# Substitutions in a nanobody against an Asp23/Gls24 family protein

The target was an Asp23/Gls24 family envelope stress response protein from the Terrabacteria group, or possibly one domain of it: MGEEILLEGLGVAPSVLETIATLAAEGVEGVAAVSSRPVAGLVGKQSSRGVSVEVGDGGALSVAVHVTVLYGKPLRQVAEDVKAAIADAMRAQTGHEVGAVDVFIDGIVFPEQ

The starting binder was a nanobody (VHH): QVQLQESGGGLVQAGGSLRLSCAASGSDISDDVVGWYRQAPGKEREFVATIAKLGITNYADSVKGRFTISRDNAKNTVYLQMNSLKPEDTAVYYCAVKIRDRGGGLRVTYYWGQGTQVTVSS

Predicted complex (target, then binder):
Amino acid sequence: MGEEILLEGLGVAPSVLETIATLAAEGVEGVAAVSSRPVAGLVGKQSSRGVSVEVGDGGALSVAVHVTVLYGKPLRQVAEDVKAAIADAMRAQTGHEVGAVDVFIDGIVFPEQ
Amino acid sequence: QVQLQESGGGLVQAGGSLRLSCAASGSDISDDVVGWYRQAPGKEREFVATIAKLGITNYADSVKGRFTISRDNAKNTVYLQMNSLKPEDTAVYYCAVKIRDRGGGLRVTYYWGQGTQVTVSS
């Protein structure tokens, strides 16, 4: 049984919050993908899927997300757009505010075309 | 391989509305990020809107509140409802689907439609 995050009396599995953040980030212009990381000892498995979500004081969410960005896109603007997209999706899907979003740009990807 | 076909473009007066459709064939795009982009003559192609799984949407600031992206997965089709159109919305509108290689997300391929012209007269 995994750790649950309580949002005003509703238990939410961390994987649900991570999924919402991932989908929000991947829809942002300039984001190629949310990064994934191998699980130690298991080839090809990711351990955190490049996203972590915690509940802070007052129930506000803190999100860390790792993304790869398309070549030629303004990195600061992409990061700000990712922060906004995650905050909007969390409010819409869970009703809770996001207090902080940390965006880590792990790499640059060249689009095929 | 996925193929995308846009439709619904045309000539409309400022303040008017149009609904664009992007029908996909050759592959189911229900779980993919699908977007609308536009290119005016002499300008770079610019982002308009995207829709991801679970209906999570993003919009360019210039269209927020006026445009709505939606998806009908049963028809494998994505829509762009464009309201309160302005002359600066004149462009060729393209849909695109972003397909990730399953090898850890390090490769991305975009499949583009051929475009549909939207012209907004003043």

Residues are numbered sequentially along each chain, not by an antibody scheme. None of these binders was made or tested; all structures and outcomes are predictions.

In the starting model, the binder's CDR2 lay against target helices, with Lys53, Leu54 and Ile56 gathered around target Leu23. Binder Val33, in CDR1, rested on target Glu26 and Gly27, while framework residues Tyr37 and Phe47 met target Glu29 in the adjoining loop. CDR3 reached from target Glu26 to the strand residues Ala32, Ala33 and Leu70. This nanobody was the first working design, meaning the best so far, on which new substitutions were made.

1. The binder was modified through Lys53 to Tyr in CDR2 and Gly104 to Lys in CDR3, and its predicted affinity fell sharply. Lys53 had rested against target Leu23, whereas Gly104 had no lasting contact. The variant could not be placed reliably on the target, so its new contacts were unknown and neither substitution could be singled out.

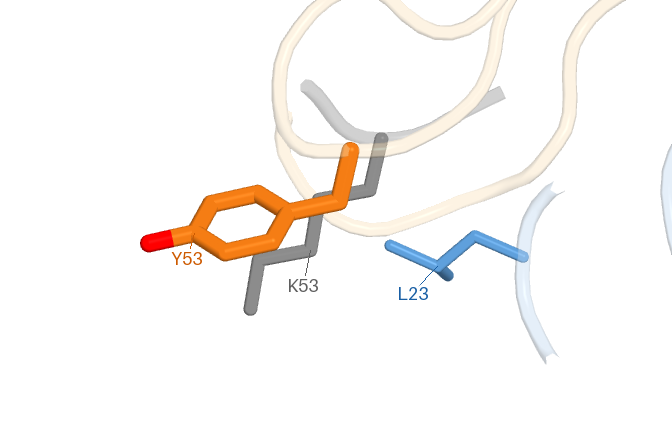
Lys53 to Tyr beside target Leu23, with the old side chain in gray, the new one in orange and the target in blue. Only one of the repeated predictions is pictured each time, with dashes for its possible hydrogen bonds; a bond that most other predictions lack is treated as absent in the text.

2. The design with Lys98 to Leu and Leu106 to Trp, both in CDR3, was assessed, and the computed verdict was strongly detrimental. Lys98 had hydrogen-bonded to the backbone of target Glu26 and Val31, while Leu106 only grazed target Val109. No dependable complex emerged. A leucine side chain cannot donate hydrogen bonds, which offered a likely explanation, although the bulky tryptophan may have contributed.

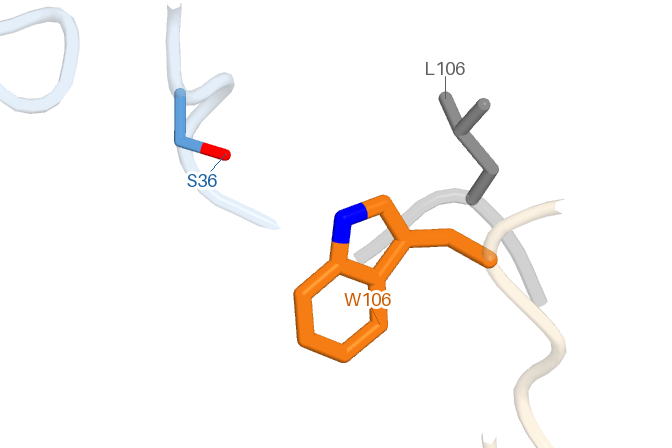
Leu106 to Trp near target Ser36, with the variant laid onto the earlier design's pose.

3. Under Leu54 to Tyr and Ile56 to Leu in CDR2, predicted affinity moved steeply downward. Both original residues had touched target Leu23, and Ile56 also lay against target Ala24 and Ala89. The new binding geometry was uncertain. Leucine keeps isoleucine's size but branches differently, so this hydrophobic patch may have been sensitive to shape, or the tyrosine ring may have fitted poorly.

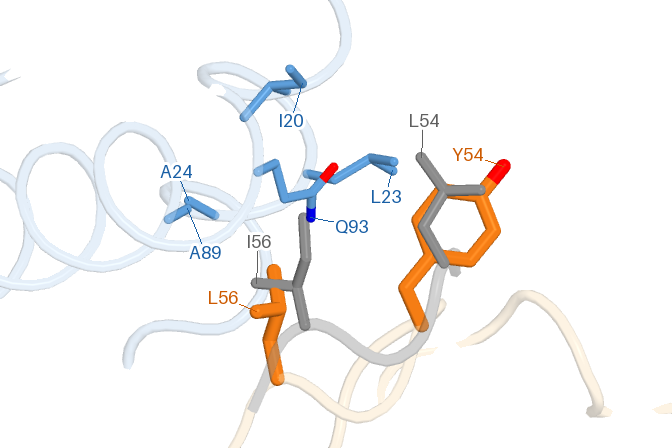
Leu54 to Tyr and Ile56 to Leu among target Ile20, Leu23, Ala24, Ala89 and Gln93.

4. With Lys53 to Gly in CDR2 and Gly103 to Ser in CDR3, the binder's predicted affinity rose. Lys53 had leaned on target Leu23, which the glycine scarcely reached, and position 103 had no lasting contact before or after. The contacts did not explain the gain, though glycine's flexible backbone might have relaxed CDR2. This became the working design.

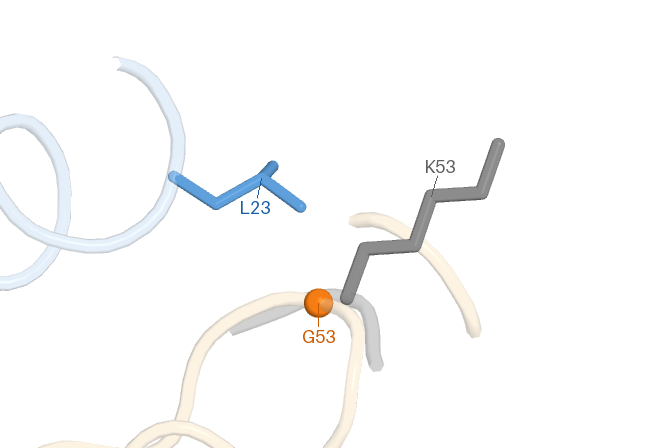
Lys53 to Gly beside target Leu23.

5. For Val108 to Leu and Tyr110 to Met in CDR3, the computed verdict was a severe loss. Val108 had sat against target Ala32 and Tyr110 against target Leu70, and both formed backbone-to-backbone hydrogen bonds with target Glu112. The variant found no convincing placement. Valine and tyrosine both suit extended backbones, so replacing them may have disturbed that pairing as well as the packing.

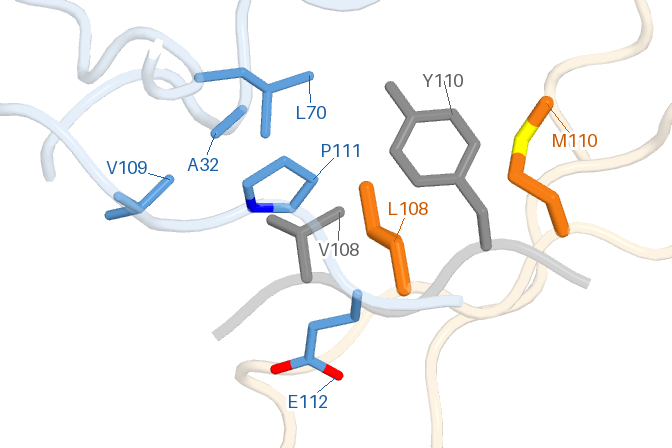
Val108 to Leu and Tyr110 to Met with target Ala32, Leu70, Val109, Pro111 and Glu112.

6. Under Ile56 to Val in CDR2 and Arg100 to Tyr in CDR3, modelled affinity dropped far below that of the working design. Ile56 had occupied the patch around target Leu23, while Arg100 formed a salt bridge with target Glu26 and touched target Ala33. With no reliable structure, the cause stayed open: valine may have underfilled the patch, or the rigid ring may not have suited position 100.

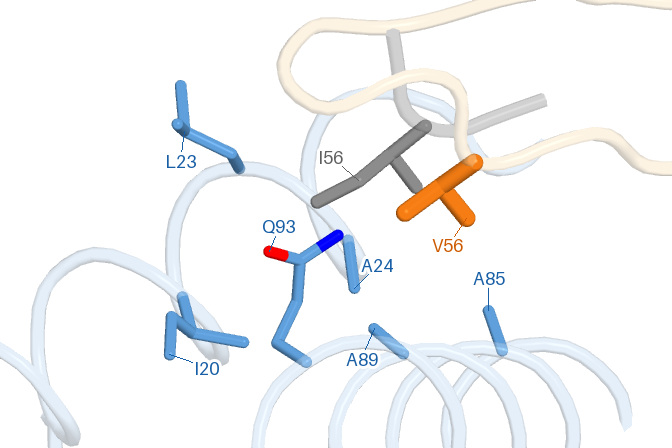
Ile56 to Val among target Ile20, Leu23, Ala24, Ala85, Ala89 and Gln93.

7. CDR3 was modified through Lys98 to Tyr and Arg107 to Ile, and predicted affinity fell greatly. Lys98 had bonded to the target backbone, and Arg107 had lain along target Glu112 in a salt bridge. The model settled on no clear arrangement. Both substitutions removed positive charge facing an acidic surface, and either could have been costly.

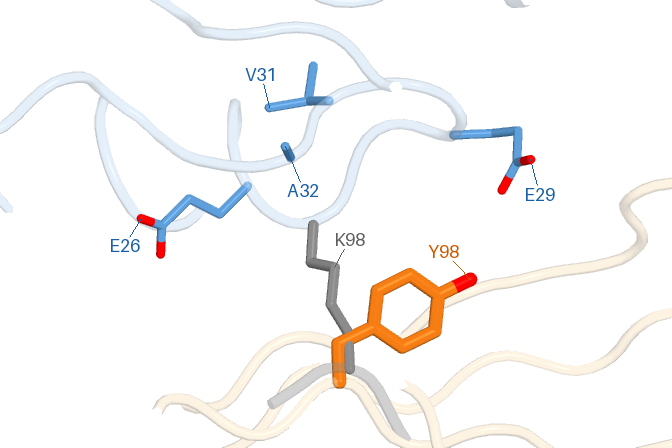
Lys98 to Tyr, overlaid on the earlier design's pose, with target Glu26, Glu29, Val31 and Ala32.

8. The design carrying Val33 to Phe in CDR1 and Arg107 to His in CDR3 was predicted to bind far less well. Binder Val33 had fitted against target Glu26 and Gly27, where a phenyl ring may have lacked room. Histidine, shorter than arginine and mostly neutral, would also be a poor salt-bridge partner for target Glu112. No trustworthy complex was available to separate these possibilities.

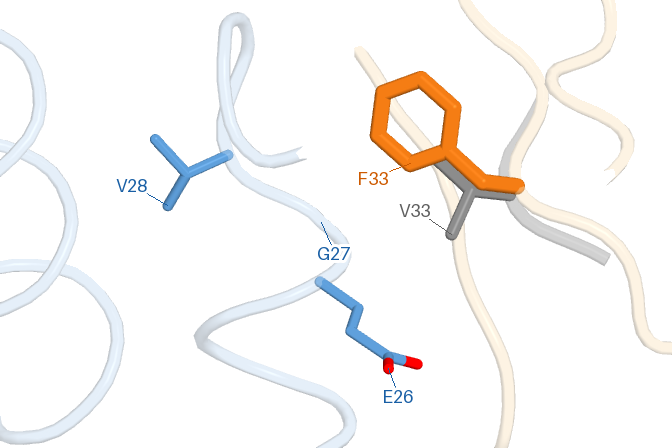
Val33 to Phe beside target Glu26, Gly27 and Val28.

9. Under Leu106 to Pro and Thr109 to Ala in CDR3, predicted affinity hardly moved. Proline brushed target Val109 much as leucine had, and alanine kept only a trace of the threonine's contact with target Glu112. Neither original side chain appeared to contribute much at this stage, and the working design was left unchanged.

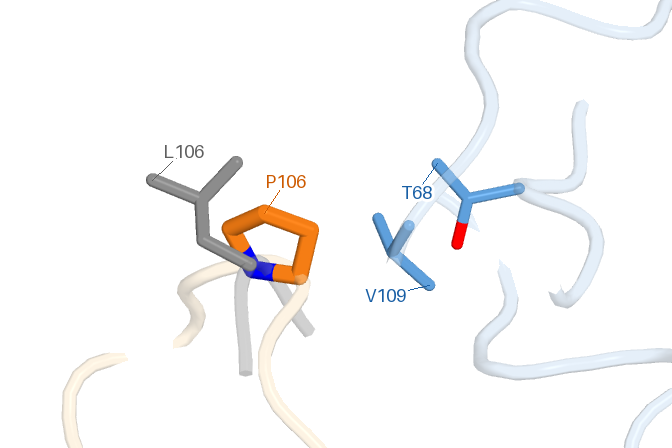
Leu106 to Pro near target Thr68 and Val109.

10. The binder received Arg100 to Lys and Tyr110 to Phe in CDR3, and its predicted affinity rose. Lysine preserved the salt bridge to target Glu26 and the contact with target Ala33. Phenylalanine kept the packing on target Leu70 and the backbone bond to target Glu112, and also reached target Pro111. Elsewhere, binder Tyr37 lost its hydrogen bond to target Glu29. A ring without a hydroxyl may have suited the nonpolar patch better, but neither substitution was tried alone. Both entered the working design.

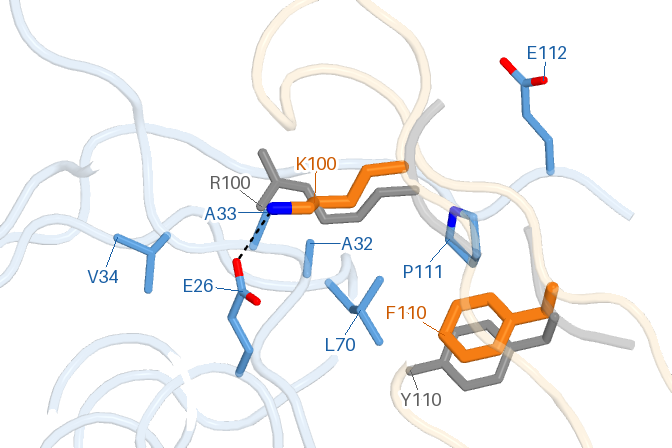
Arg100 to Lys and Tyr110 to Phe with target Glu26, Ala33, Leu70, Pro111 and Glu112.

11. Gly53 to Trp in CDR2 and Lys98 to Thr in CDR3 were assessed together, and the prediction was highly unfavorable. Gly53 had only skimmed target Leu23, but Lys98 by now hydrogen-bonded to the backbone of target Glu26, Val31 and Ala32. The variant's placement was unresolved. Threonine was probably too short to reach those backbone groups, and tryptophan may have crowded CDR2.

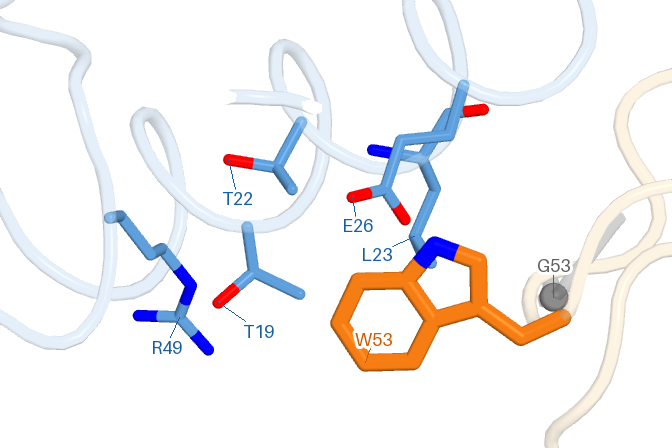
Gly53 to Trp, overlaid on the earlier design's pose, with target Thr19, Thr22, Leu23, Glu26 and Arg49.

12. Under Ile99 to Val and Lys100 to Ile in CDR3, predicted affinity moved upward. Position 99 made no persistent contact in either form. Ile100 gave up the salt bridge and lay against target Glu26 and Ala33, while binder Arg102 took over the pairing with Glu26 and hydrogen-bonded to the backbone of target Val34. Binder Leu54 also gained a backbone hydrogen bond to target Gln93. The benefit may have come from this division of labor, with one residue packing and another supplying charge. Both substitutions were carried forward.

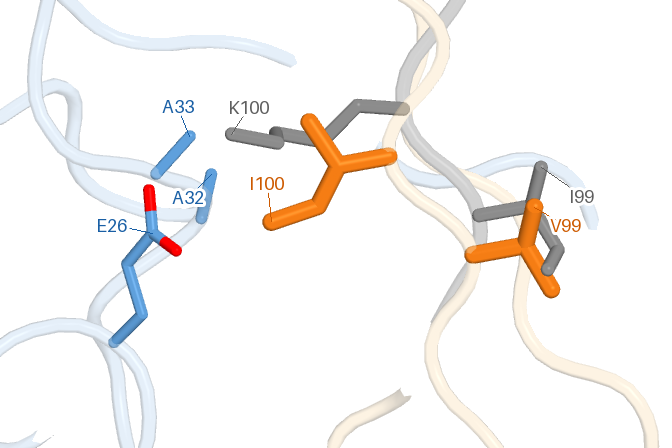
Ile99 to Val and Lys100 to Ile with target Glu26, Ala32 and Ala33.

13. The binder was altered by Gly53 to Leu in CDR2 and Val108 to Asn in CDR3, and its expected affinity fell steeply. Gly53 had made little contact, whereas Val108 had covered target Ala32 and paired with the backbone of target Glu112. No credible binding mode appeared. A polar amide would be a poor match for the alanine's methyl group, though losing the glycine could also have mattered.

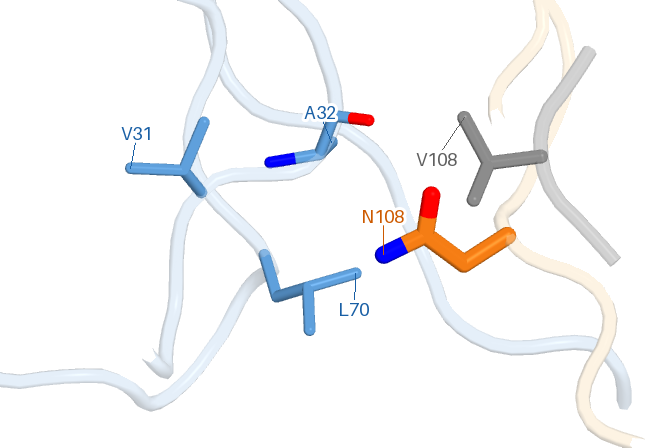
Val108 to Asn near target Val31, Ala32 and Leu70.

14. For Arg107 to Asn and Val108 to Glu in CDR3, the computed verdict was strongly detrimental. Arg107 had rested on target Glu112, and Val108 on target Ala32. The new contacts could not be established, but removing a positive charge and adding a negative one near target Glu112 plausibly caused repulsion, besides sacrificing nonpolar packing.

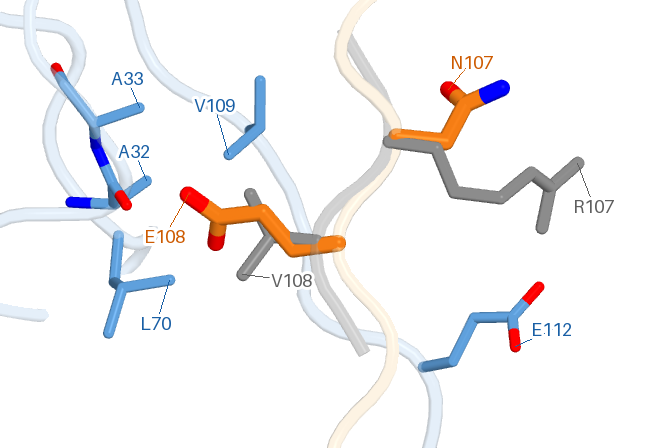
Arg107 to Asn and Val108 to Glu, overlaid on the earlier design's pose, with target Ala32, Ala33, Leu70, Val109 and Glu112.

15. Under Gly53 to Phe and Ile56 to Gly in CDR2, modelled affinity moved far downward. Phe53 settled against target Leu23, but Gly56 lost the isoleucine's hold on target Leu23, Ala24 and Ala89. Binder Val33 also parted from target Glu26, and the hydrogen bonds from binder Leu54 to target Gln93 and binder Asn58 to target Gly27 disappeared. This suggested that Ile56 helped seat its neighbors, a role the new ring did not fill.

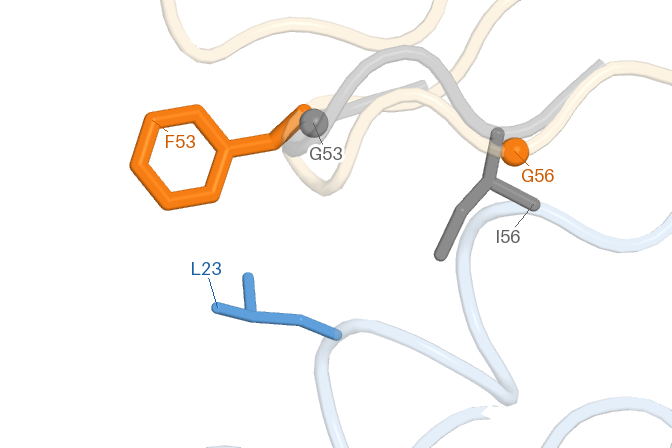
Gly53 to Phe and Ile56 to Gly beside target Leu23, with the old binder laid onto the new pose.

16. CDR2 was modified through Ala52 to Thr and Asn58 to Arg, and predicted affinity fell sharply. Ala52 had grazed target Leu23, and threonine added only a light touch on target Gly27. Arg58 exchanged the asparagine's hydrogen bond to the Gly27 backbone for packing on target Val28 and Ala85 and a salt bridge with target Asp81. Binder Leu54 lost its bond to target Gln93. The new contacts apparently did not compensate for the disturbed hydrogen bonding.

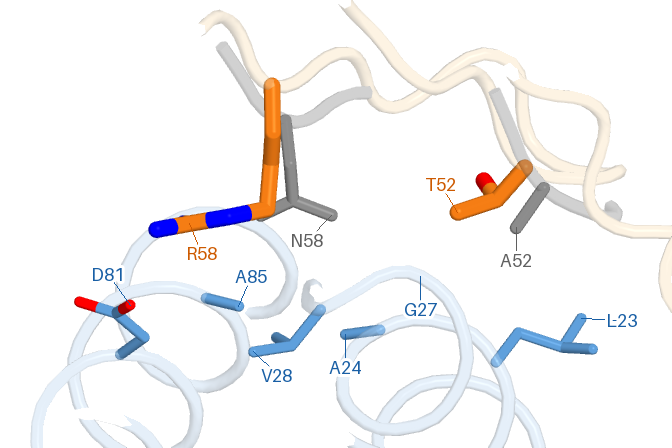
Ala52 to Thr and Asn58 to Arg with target Leu23, Ala24, Gly27, Val28, Asp81 and Ala85.

17. The design with Ile56 to Gly in CDR2 and Val108 to Leu in CDR3 was computed to be much poorer. It removed the side chain lying on target Leu23, Ala24 and Ala89, and enlarged the one on target Ala32. No well-defined complex resulted, perhaps because packing on the helices and on the strand was disturbed at once.

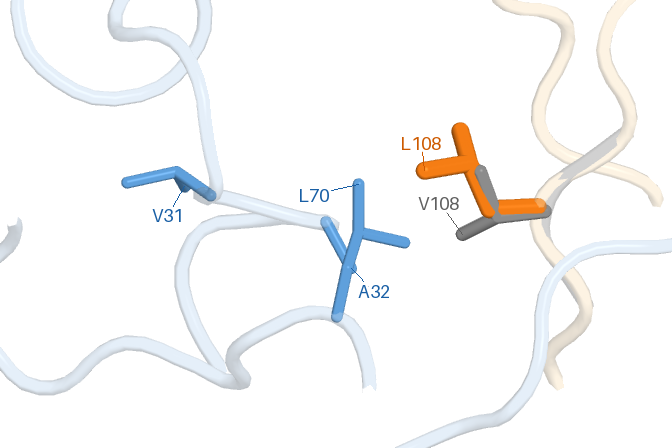
Val108 to Leu, overlaid on the earlier design's pose, with target Val31, Ala32 and Leu70.

18. Under Ile100 to Phe and Val108 to Ser in CDR3, predicted affinity dropped heavily. Ile100 had lain against target Glu26 and Ala33, and Val108 against neighboring target Ala32. The variant's orientation was uncertain. A ring may have been too bulky at position 100, consistent with design 6, and serine too small and polar at position 108.

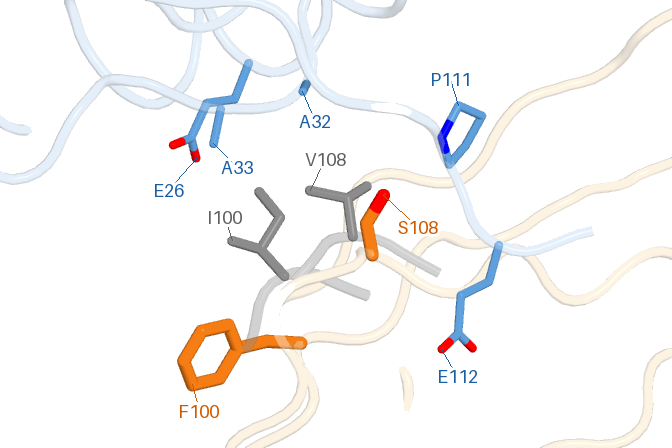
Ile100 to Phe and Val108 to Ser, overlaid on the earlier design's pose, with target Glu26, Ala32, Ala33, Pro111 and Glu112.

19. The binder received Leu54 to Met in CDR2 and Leu106 to Met in CDR3, and its predicted affinity held about steady. Met54 kept the contact with target Leu23 and added target Ile20, but lost the backbone bond to target Gln93. Met106 lay on target Ala33 and Thr68, as Leu106 had come to do, and binder Ala52 gained packing on target Leu23. These similar hydrophobic residues seemed roughly interchangeable, and the working design was retained.

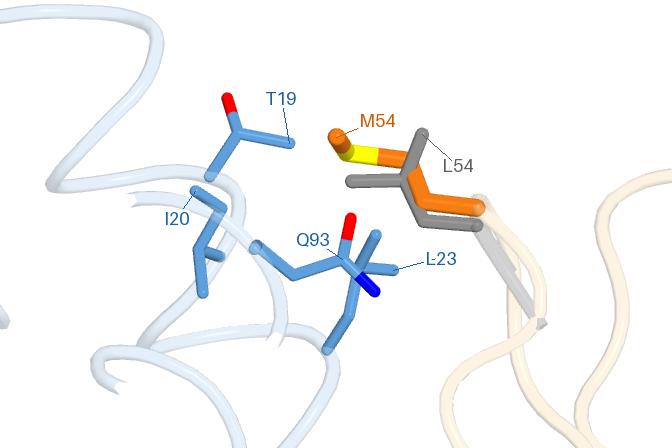
Leu54 to Met among target Thr19, Ile20, Leu23 and Gln93.

Design 12 was the best overall, with a confidently modelled interface and a far better binding prediction than the start. It differed from the starting binder by Lys53 to Gly, Ile99 to Val, Arg100 to Ile, Gly103 to Ser and Tyr110 to Phe.

Its sequence was: QVQLQESGGGLVQAGGSLRLSCAASGSDISDDVVGWYRQAPGKEREFVATIAGLGITNYADSVKGRFTISRDNAKNTVYLQMNSLKPEDTAVYYCAVKVIDRSGGLRVTFYWGQGTQVTVSS

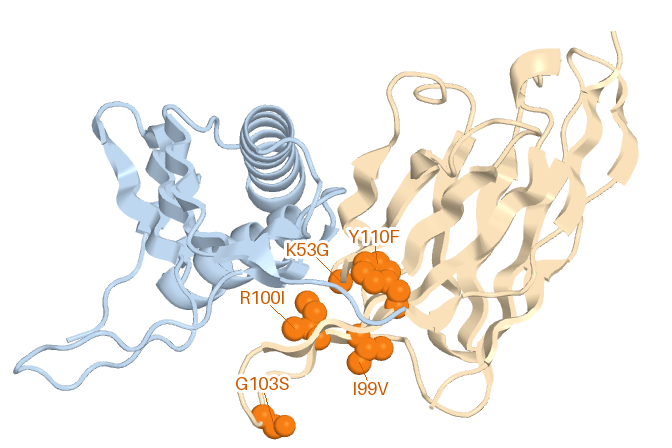
The whole final complex, with the target in pale blue, the binder in pale orange and the side chains that differ from the start as orange spheres.

Against this target, the predictions favored closely fitted nonpolar side chains: binder Ile56 on the helical patch of target Leu23, Ala24 and Ala89, binder Ile100 and Val108 on target Ala33 and Ala32, and binder Phe110 on target Leu70 and Pro111. They also favored hydrogen bonds to the target's exposed backbone, from binder Thr50 and Asn58 to target Gly27, and from the long, charged Lys98 to target Glu26, Val31 and Ala32. Every working design gave target Glu26 a positive partner, first at binder position 100 and later through Arg102, and kept binder Arg107 for the region around target Glu112.

The predictions favored glycine at binder position 53 and left some freedom at positions 54, 106 and 109. They argued against replacing binder Ile56, Lys98, Arg107 or Val108, against aromatic rings at binder positions 33, 53 and 100, and against trading the backbone contact of Asn58 for a new salt bridge. Because substitutions always came in pairs, these preferences are inferences, best supported where the same position was changed with several different partners.